Interviewer: The target is an MmcQ/YjbR family DNA-binding protein from Actinomycetes: MDDAQLYEVAFTHALELPGAEERPFAPGWTAVRVAEKWFMVATERQGQQLINVKATPDDITALRQAYTSIQPGYHMNKTHWISITAGDDMSAQFVRELITDSYALIVAALPRAKRPYLSAPYLAN

The starting antibody Fv is: VH: QVQLQQSGDDLVKPGASVKLSCKASGYTLEIYTTDWIKQRPGQGLEWIGRIYPNVGITYYNEIFKGKATLTVDISSSTAYIQLSSLSSEDSAVYFCARSYILKRYFQYWGQGTSVTVSS VL: DIQMTQSPASLSASVGETVTITCRTSGDVWIFLAWYQQKQGKSPQLLVYNAAVLADGVPSRFSGSGSVTQYTLKISSLQPEDFGNYYCQHYLRLPYTFGGGTKVEIK

Folding the sequences together gives this model.
Amino acid sequence: MDDAQLYEVAFTHALELPGAEERPFAPGWTAVRVAEKWFMVATERQGQQLINVKATPDDITALRQAYTSIQPGYHMNKTHWISITAGDDMSAQFVRELITDSYALIVAALPRAKRPYLSAPYLAN
Amino acid sequence: QVQLQQSGDDLVKPGASVKLSCKASGYTLEIYTTDWIKQRPGQGLEWIGRIYPNVGITYYNEIFKGKATLTVDISSSTAYIQLSSLSSEDSAVYFCARSYILKRYFQYWGQGTSVTVSS
Amino acid sequence: DIQMTQSPASLSASVGETVTITCRTSGDVWIFLAWYQQKQGKSPQLLVYNAAVLADGVPSRFSGSGSVTQYTLKISSLQPEDFGNYYCQHYLRLPYTFGGGTKVEIK
């Protein structure tokens, strides 16, 4: 996939997730959050678009080695965050899966009262 | 389609070691895990541990540390579990199971290998 | 570690009845819960994932529900092929754990 596809897929999918809202994160950075917690943080680095998402520490090492388009989270905690860039090893479906997993990890850590309701389409992988 | 073919059943003596295999076929395009699950006769399922085949990184249930060692041969798409210092409590069926990364639940299971530790 | 407590340990039911199996978790696992069916001498098979989503090919008489720490598997209109053992499993974080199982027997 290319850079234009990456942002289109990522933001379309992220903003469809229950309770997701897009907000400025910092100058030159845009992010999507649920219940005040970020699950996707986007920026450009030297003209290349990237998407930061959460993953479990055990999955991160495997992901970074299997995919050249997956790197340590740019300006994020690298134990818990990865950066996704465009590349031939990234499909739209896998980018959506990475974003959905980040969202699920963030929601699981929310207080129960703050969790959005998930209907069946959002539960299916 | 994903298939997991496990090695044949084994009868072993106490104190010995055994190495069981789990060969994956039909799917290699995405990162996956290979997990091992123990089931003693008439008892439930116990998660032993996980290996990420692409990197060889392992995670163990604490109660199996020192008992089980997980390895992988990437070239043959085969995962292994070695069980050491066998005793009667190790007599069980051992399953391998696979999950796509991020999904974590086990969609694919091997047929199981029965290990019997004789006195 | 998150402990899983299944009830009942066994049940007997007639074909056509509806049965419910309960799984309680010692910690909040939200949607990270699956159900498996295991027929005697066979491997476990995935029935439900993410608490409520049926795996492909699973008959619609199976349903999962629940959240946080209490989850149920319901089998409506029990069929002869449904007897066997049922296990819940969480996958929020390592180590993963399974419930103790529920044996479903046909009267």

Every structure and binding outcome here is predicted rather than measured.

Numbering sequentially along each chain, what happens with heavy p.Arg104Tyr?

Designer: Heavy Arg104, in CDR-H3, forms salt bridges with target Asp59 and Asp101. With tyrosine, the modelled interface deteriorates sharply, and no reliable pose emerges. A neutral ring probably cannot replace a positive charge between those carboxylates.

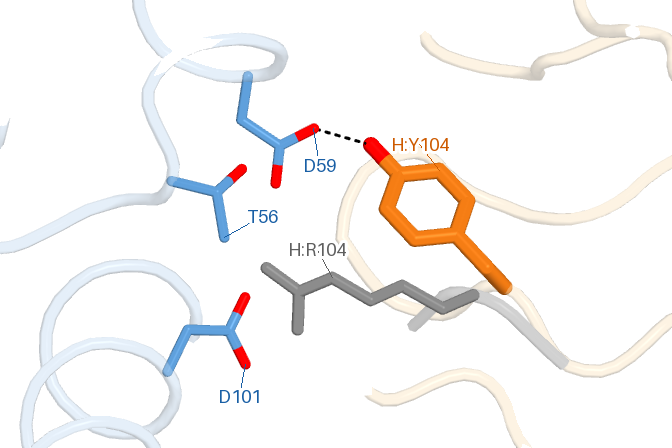
Heavy p.Arg104Tyr, with the old side chain gray, the new one orange, and target Thr56, Asp59 and Asp101 blue. The close-ups each come from a single predicted structure, whose polar contacts are dashed; the discussion ignores those that don't recur across predictions.

Interviewer: What about heavy p.Leu102His, in the same loop?

Designer: The leucine rests against target Glu97, Leu98 and Asp101. The modelled interface deteriorates. Histidine meets target Phe94 and hydrogen-bonds to Glu97 but leaves Leu98 and Asp101, while neighbouring contacts shift. The new bond seems a poor trade for leucine's fit.

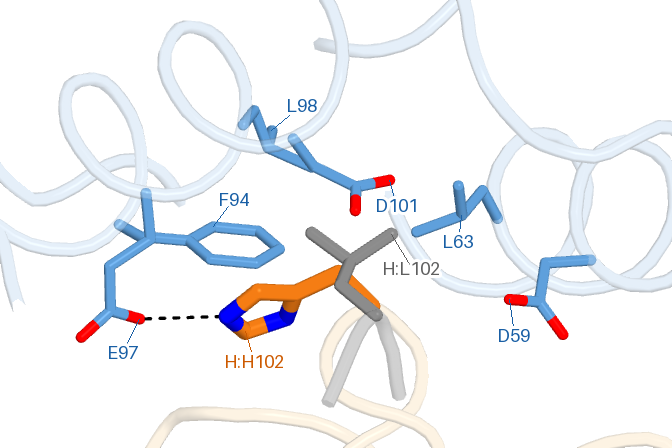
Heavy p.Leu102His beside target Phe94, Glu97, Leu98 and Asp101.

Interviewer: And next door, heavy p.Ile101His?

Designer: That isoleucine lies against target Asp59 and Leu63. Here the modelled interface deteriorates greatly, leaving no trustworthy placement. A polar ring may suit the greasy target Leu63 poorly.

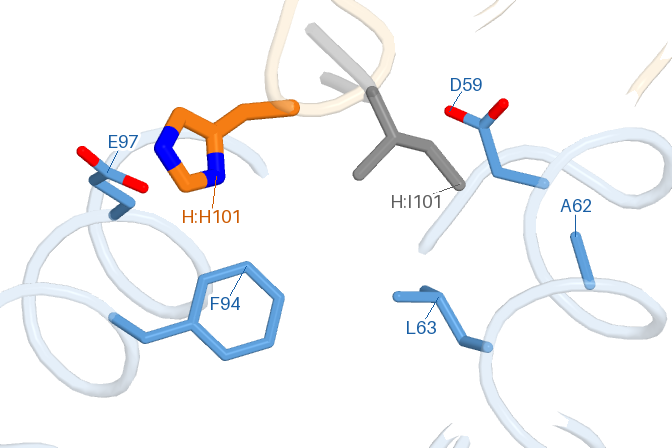
Heavy p.Ile101His, laid onto the earlier design's pose, near target Asp59, Leu63 and Phe94.

Interviewer: How does heavy p.Tyr105Leu fare?

Designer: This CDR-H3 tyrosine hydrogen-bonds to Asn125, the target's last residue. The modelled interface deteriorates severely, and the pose becomes uncertain. Leucine's side chain cannot make that bond, though losing the ring could also matter.

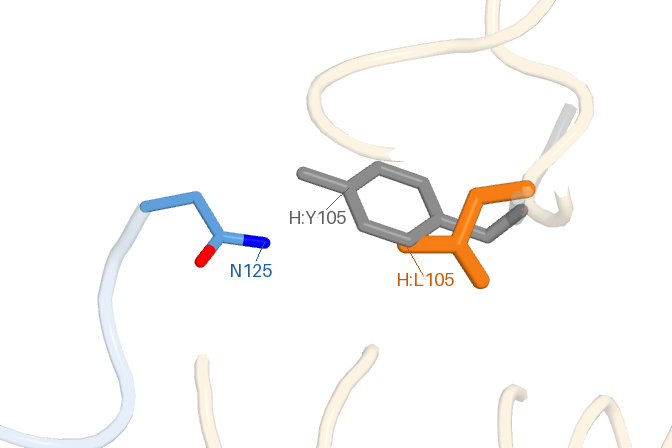
Heavy p.Tyr105Leu, laid onto the earlier design's pose, beside target Asn125.

Interviewer: What does heavy p.Arg104Asn do?

Designer: It replaces the arginine bridging target Asp59 and Asp101, and the modelled interface deteriorates. Short, neutral asparagine only grazes Asp59. Heavy Lys103 gains a salt bridge to target Glu97, and heavy Leu102 reaches target Asp59, which may cushion the loss.

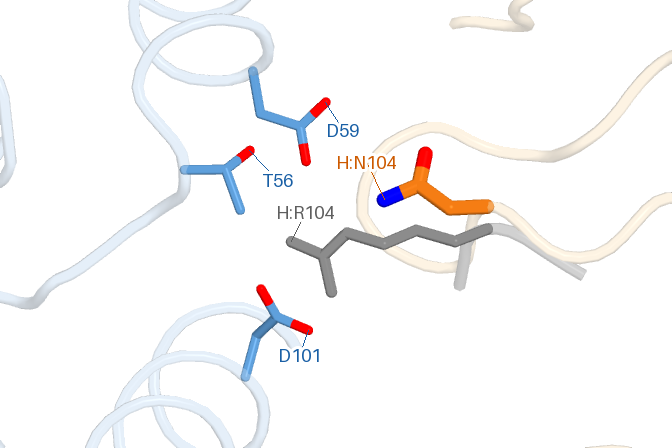
Heavy p.Arg104Asn with target Thr56, Asp59 and Asp101.

Interviewer: And heavy p.Ile101Tyr?

Designer: The starting contacts are again target Asp59 and Leu63. In this variant the modelled interface deteriorates. Tyrosine touches target Ala62 and Leu63 and hydrogen-bonds to the Leu63 backbone, but gives up Asp59. Taken with histidine, this suggests the site prefers a compact aliphatic group to a ring.

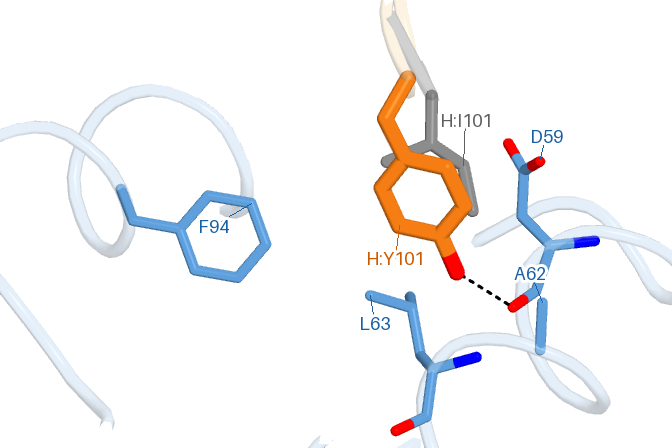
Heavy p.Ile101Tyr among target Asp59, Ala62, Leu63 and Phe94.

Interviewer: Over in CDR-H2, what about heavy p.Tyr52His?

Designer: The tyrosine hydrogen-bonds to target Asp58 and Asp59 and presses against them and Ala62. The modelled interface deteriorates. Histidine keeps only Ala62, probably because it cannot reach as far as tyrosine's hydroxyl.

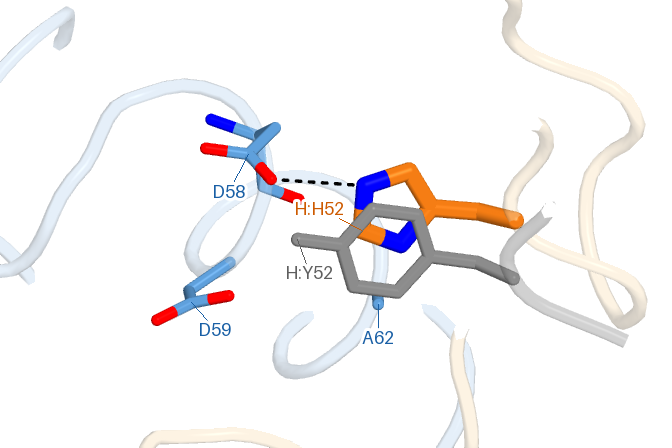
Heavy p.Tyr52His facing target Asp58, Asp59 and Ala62.

Interviewer: What comes of heavy p.Lys103Arg?

Designer: This CDR-H3 lysine leans on target Asn125. With arginine, the modelled interface improves, and the variant becomes the incumbent. Arginine keeps that contact and adds a salt bridge to target Glu97, so its longer, broader charged end may suit this acidic edge.

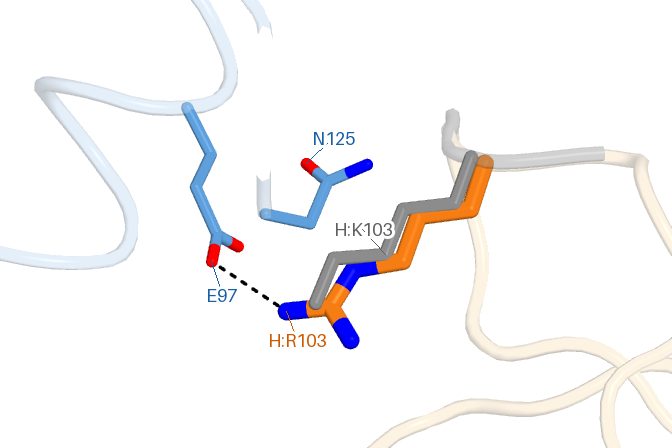
Heavy p.Lys103Arg with target Glu97 and Asn125.

Interviewer: On that background, what does heavy p.Leu102Arg do?

Designer: In the incumbent, the leucine touches target Asp59, Glu97, Leu98 and Asp101. The modelled interface deteriorates sharply. Arginine keeps all but Asp59 and forms a salt bridge with Glu97, while heavy Ile101 loses a contact it has with target Phe94. Fitting a bulky charge here probably costs more than the bridge returns.

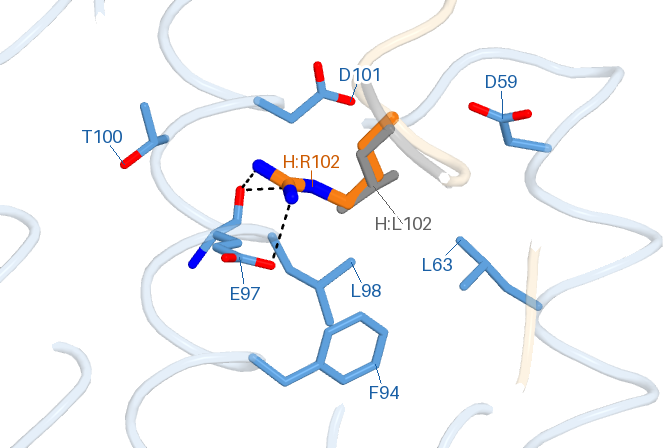
Heavy p.Leu102Arg amid target Asp59, Phe94, Glu97, Leu98 and Asp101.

Interviewer: How about heavy p.Arg104Met?

Designer: The arginine still pairs with target Asp59 and Asp101. Without it, the modelled interface deteriorates greatly, and no dependable pose remains. Methionine offers length without charge, which points to charge as the main requirement.

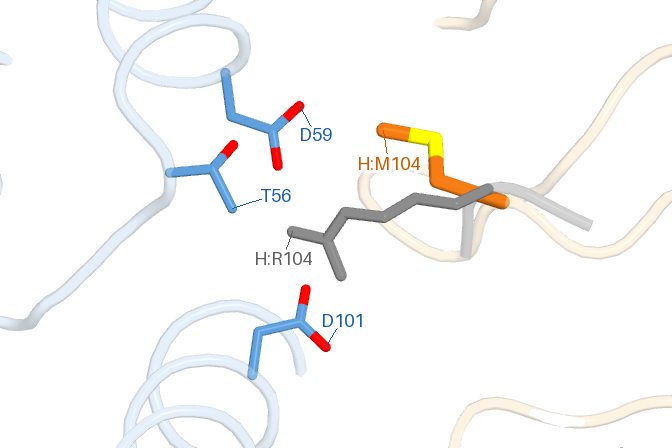
Heavy p.Arg104Met near target Thr56, Asp59 and Asp101.

Interviewer: And light p.Leu92Lys, in CDR-L3?

Designer: The leucine only brushes target Thr56 and Ala108. The modelled interface deteriorates. Lysine just skims Ala108 and finds no salt bridge, and heavy Ile101 loses target Phe94. Such faint local contacts do not really explain the result.

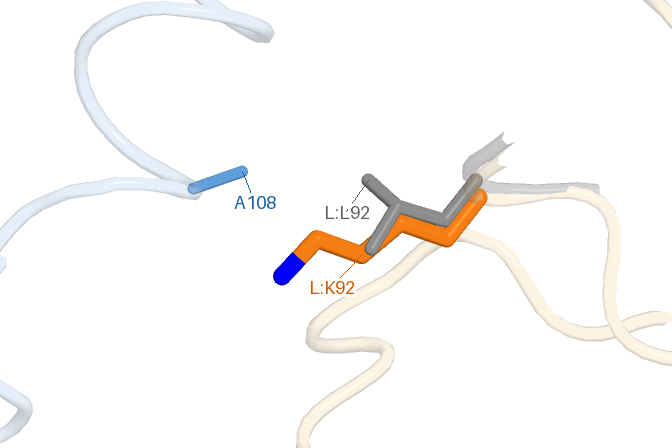
Light p.Leu92Lys beside target Ala108.

Interviewer: What happens with heavy p.Leu102Met?

Designer: Leucine sits against target Asp59, Glu97, Leu98 and Asp101. With this mutation the modelled interface deteriorates. Methionine trades Asp59 for target Phe94, which heavy Ile101 loses, and light Tyr49 drops its hydrogen bond to the backbone of target Asn125. Leucine's branched shape seems to matter as well as its hydrophobicity.

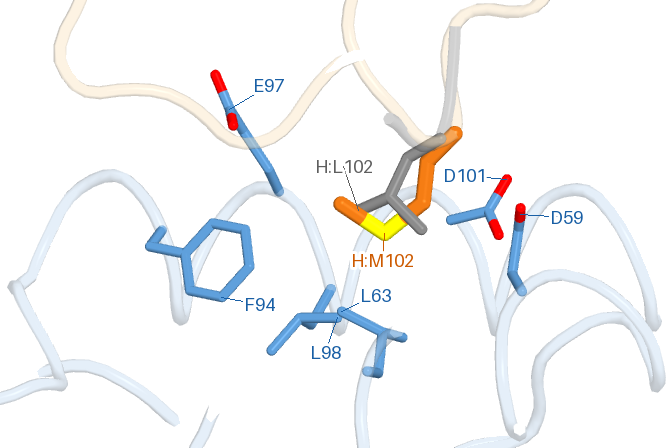
Heavy p.Leu102Met with target Asp59, Phe94, Glu97, Leu98 and Asp101.

Interviewer: What about heavy p.Ile57Val?

Designer: In the incumbent, this CDR-H2 isoleucine contacts target Thr61 and Gln65. The modelled interface improves, so the mutation joins heavy p.Lys103Arg in a new incumbent. Valine touches only Thr61. A smaller branched group might sit more easily against that helix, but the contacts alone do not account for the gain.

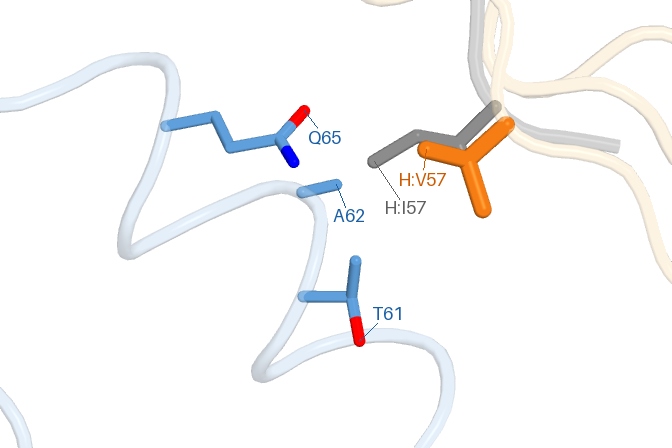
Heavy p.Ile57Val alongside target Thr61, Ala62 and Gln65.

Interviewer: How does heavy p.Tyr52His behave on this background?

Designer: The tyrosine now hydrogen-bonds to the side chains and backbone of target Asp58 and Asp59, and lies against them and Ala62. Once again the modelled interface deteriorates. Histidine touches Asp58 and Ala62 and keeps the Asp58 backbone bond, but loses the carboxylate bonds, supporting the idea that reach matters.

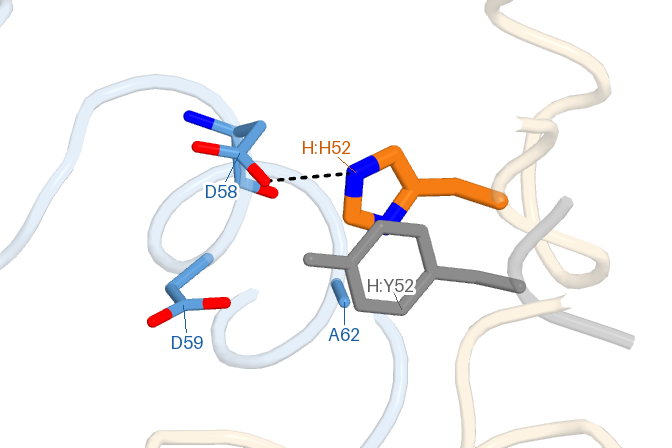
Heavy p.Tyr52His next to target Asp58, Asp59 and Ala62.

Interviewer: And heavy p.Leu102Lys?

Designer: Here the leucine nestles against target Glu97, Leu98 and Asp101. The modelled interface deteriorates severely. Lysine leaves Glu97 and forms salt bridges with target Asp59 and Asp101. Heavy Arg104 already serves those aspartates, so another charge may add little while paying to shed its water.

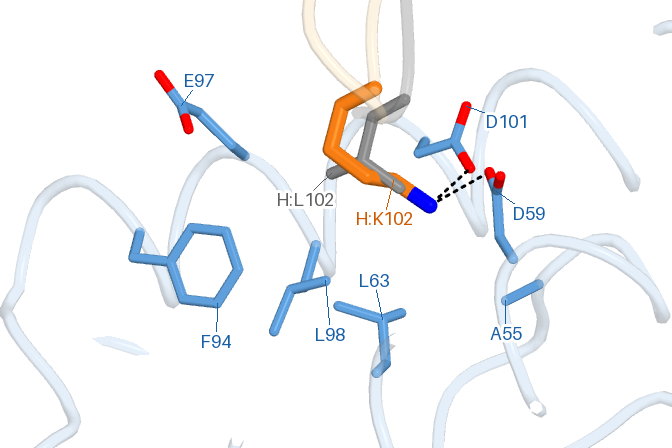
Heavy p.Leu102Lys among target Asp59, Glu97, Leu98 and Asp101.

Interviewer: What does light p.Phe32Ala do?

Designer: This CDR-L1 phenylalanine covers target Ala104, Leu105 and Ala108. With alanine the modelled interface deteriorates sharply, and the antibody cannot be placed with confidence. A methyl group is probably too small to cover that hydrophobic helix face.

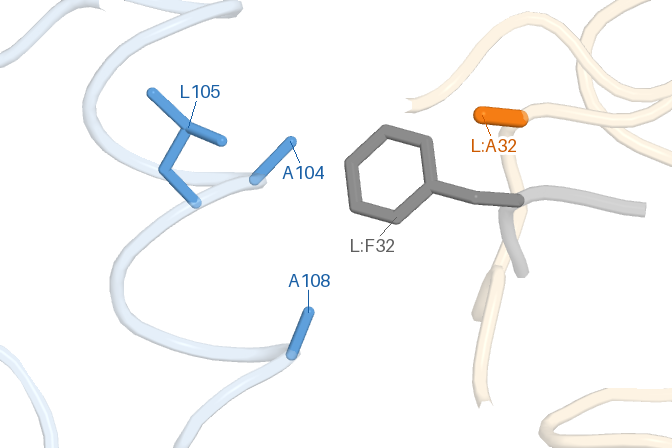
Light p.Phe32Ala opposite target Ala104, Leu105 and Ala108.

Interviewer: Which design is best overall?

Designer: The one carrying heavy p.Lys103Arg and heavy p.Ile57Val. Its modelled interface improves greatly on the start and is predicted with confidence. Heavy Arg103 still touches target Asn125 there, but its Glu97 salt bridge is absent, so that explanation stays tentative.

Its sequence is: VH: QVQLQQSGDDLVKPGASVKLSCKASGYTLEIYTTDWIKQRPGQGLEWIGRIYPNVGVTYYNEIFKGKATLTVDISSSTAYIQLSSLSSEDSAVYFCARSYILRRYFQYWGQGTSVTVSS VL: DIQMTQSPASLSASVGETVTITCRTSGDVWIFLAWYQQKQGKSPQLLVYNAAVLADGVPSRFSGSGSVTQYTLKISSLQPEDFGNYYCQHYLRLPYTFGGGTKVEIK

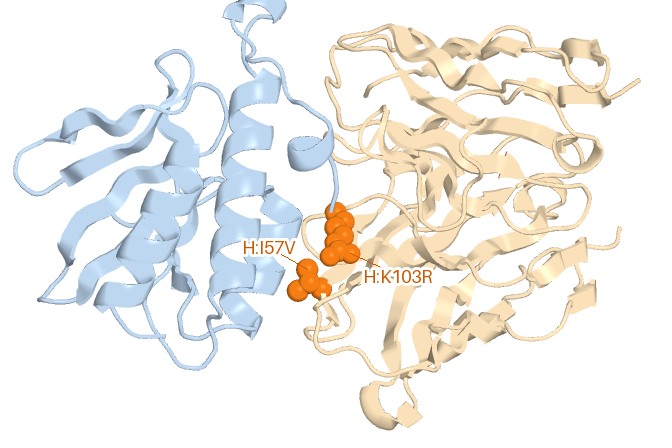
The whole final complex, with the target pale blue, the binder pale orange, and heavy Val57 and Arg103 as orange spheres.

Interviewer: So what does this target want from a binder?

Designer: The predictions favor well-placed partners for its aspartates: heavy Arg104 for target Asp59 and Asp101, and heavy Tyr52 for target Asp58 and Asp59. Beside these they favor branched aliphatic side chains, heavy Ile101 and Leu102, along with heavy Arg103 and the small heavy Val57. Light Phe32 supplies an aromatic cover for the helix around target Ala104, and heavy Tyr105 a hydrogen bond to the target's tail. Heavy Arg50 and light Asp28 and Trp30 also make modelled contacts, though no variant tests them.

The predictions argue against neutral residues at heavy 104, rings at heavy 101, lysine at light 92, and shrinking the aromatics at heavy 52, heavy 105 or light 32. They also strongly disfavor positive charge at heavy 102, even though it forms new salt bridges.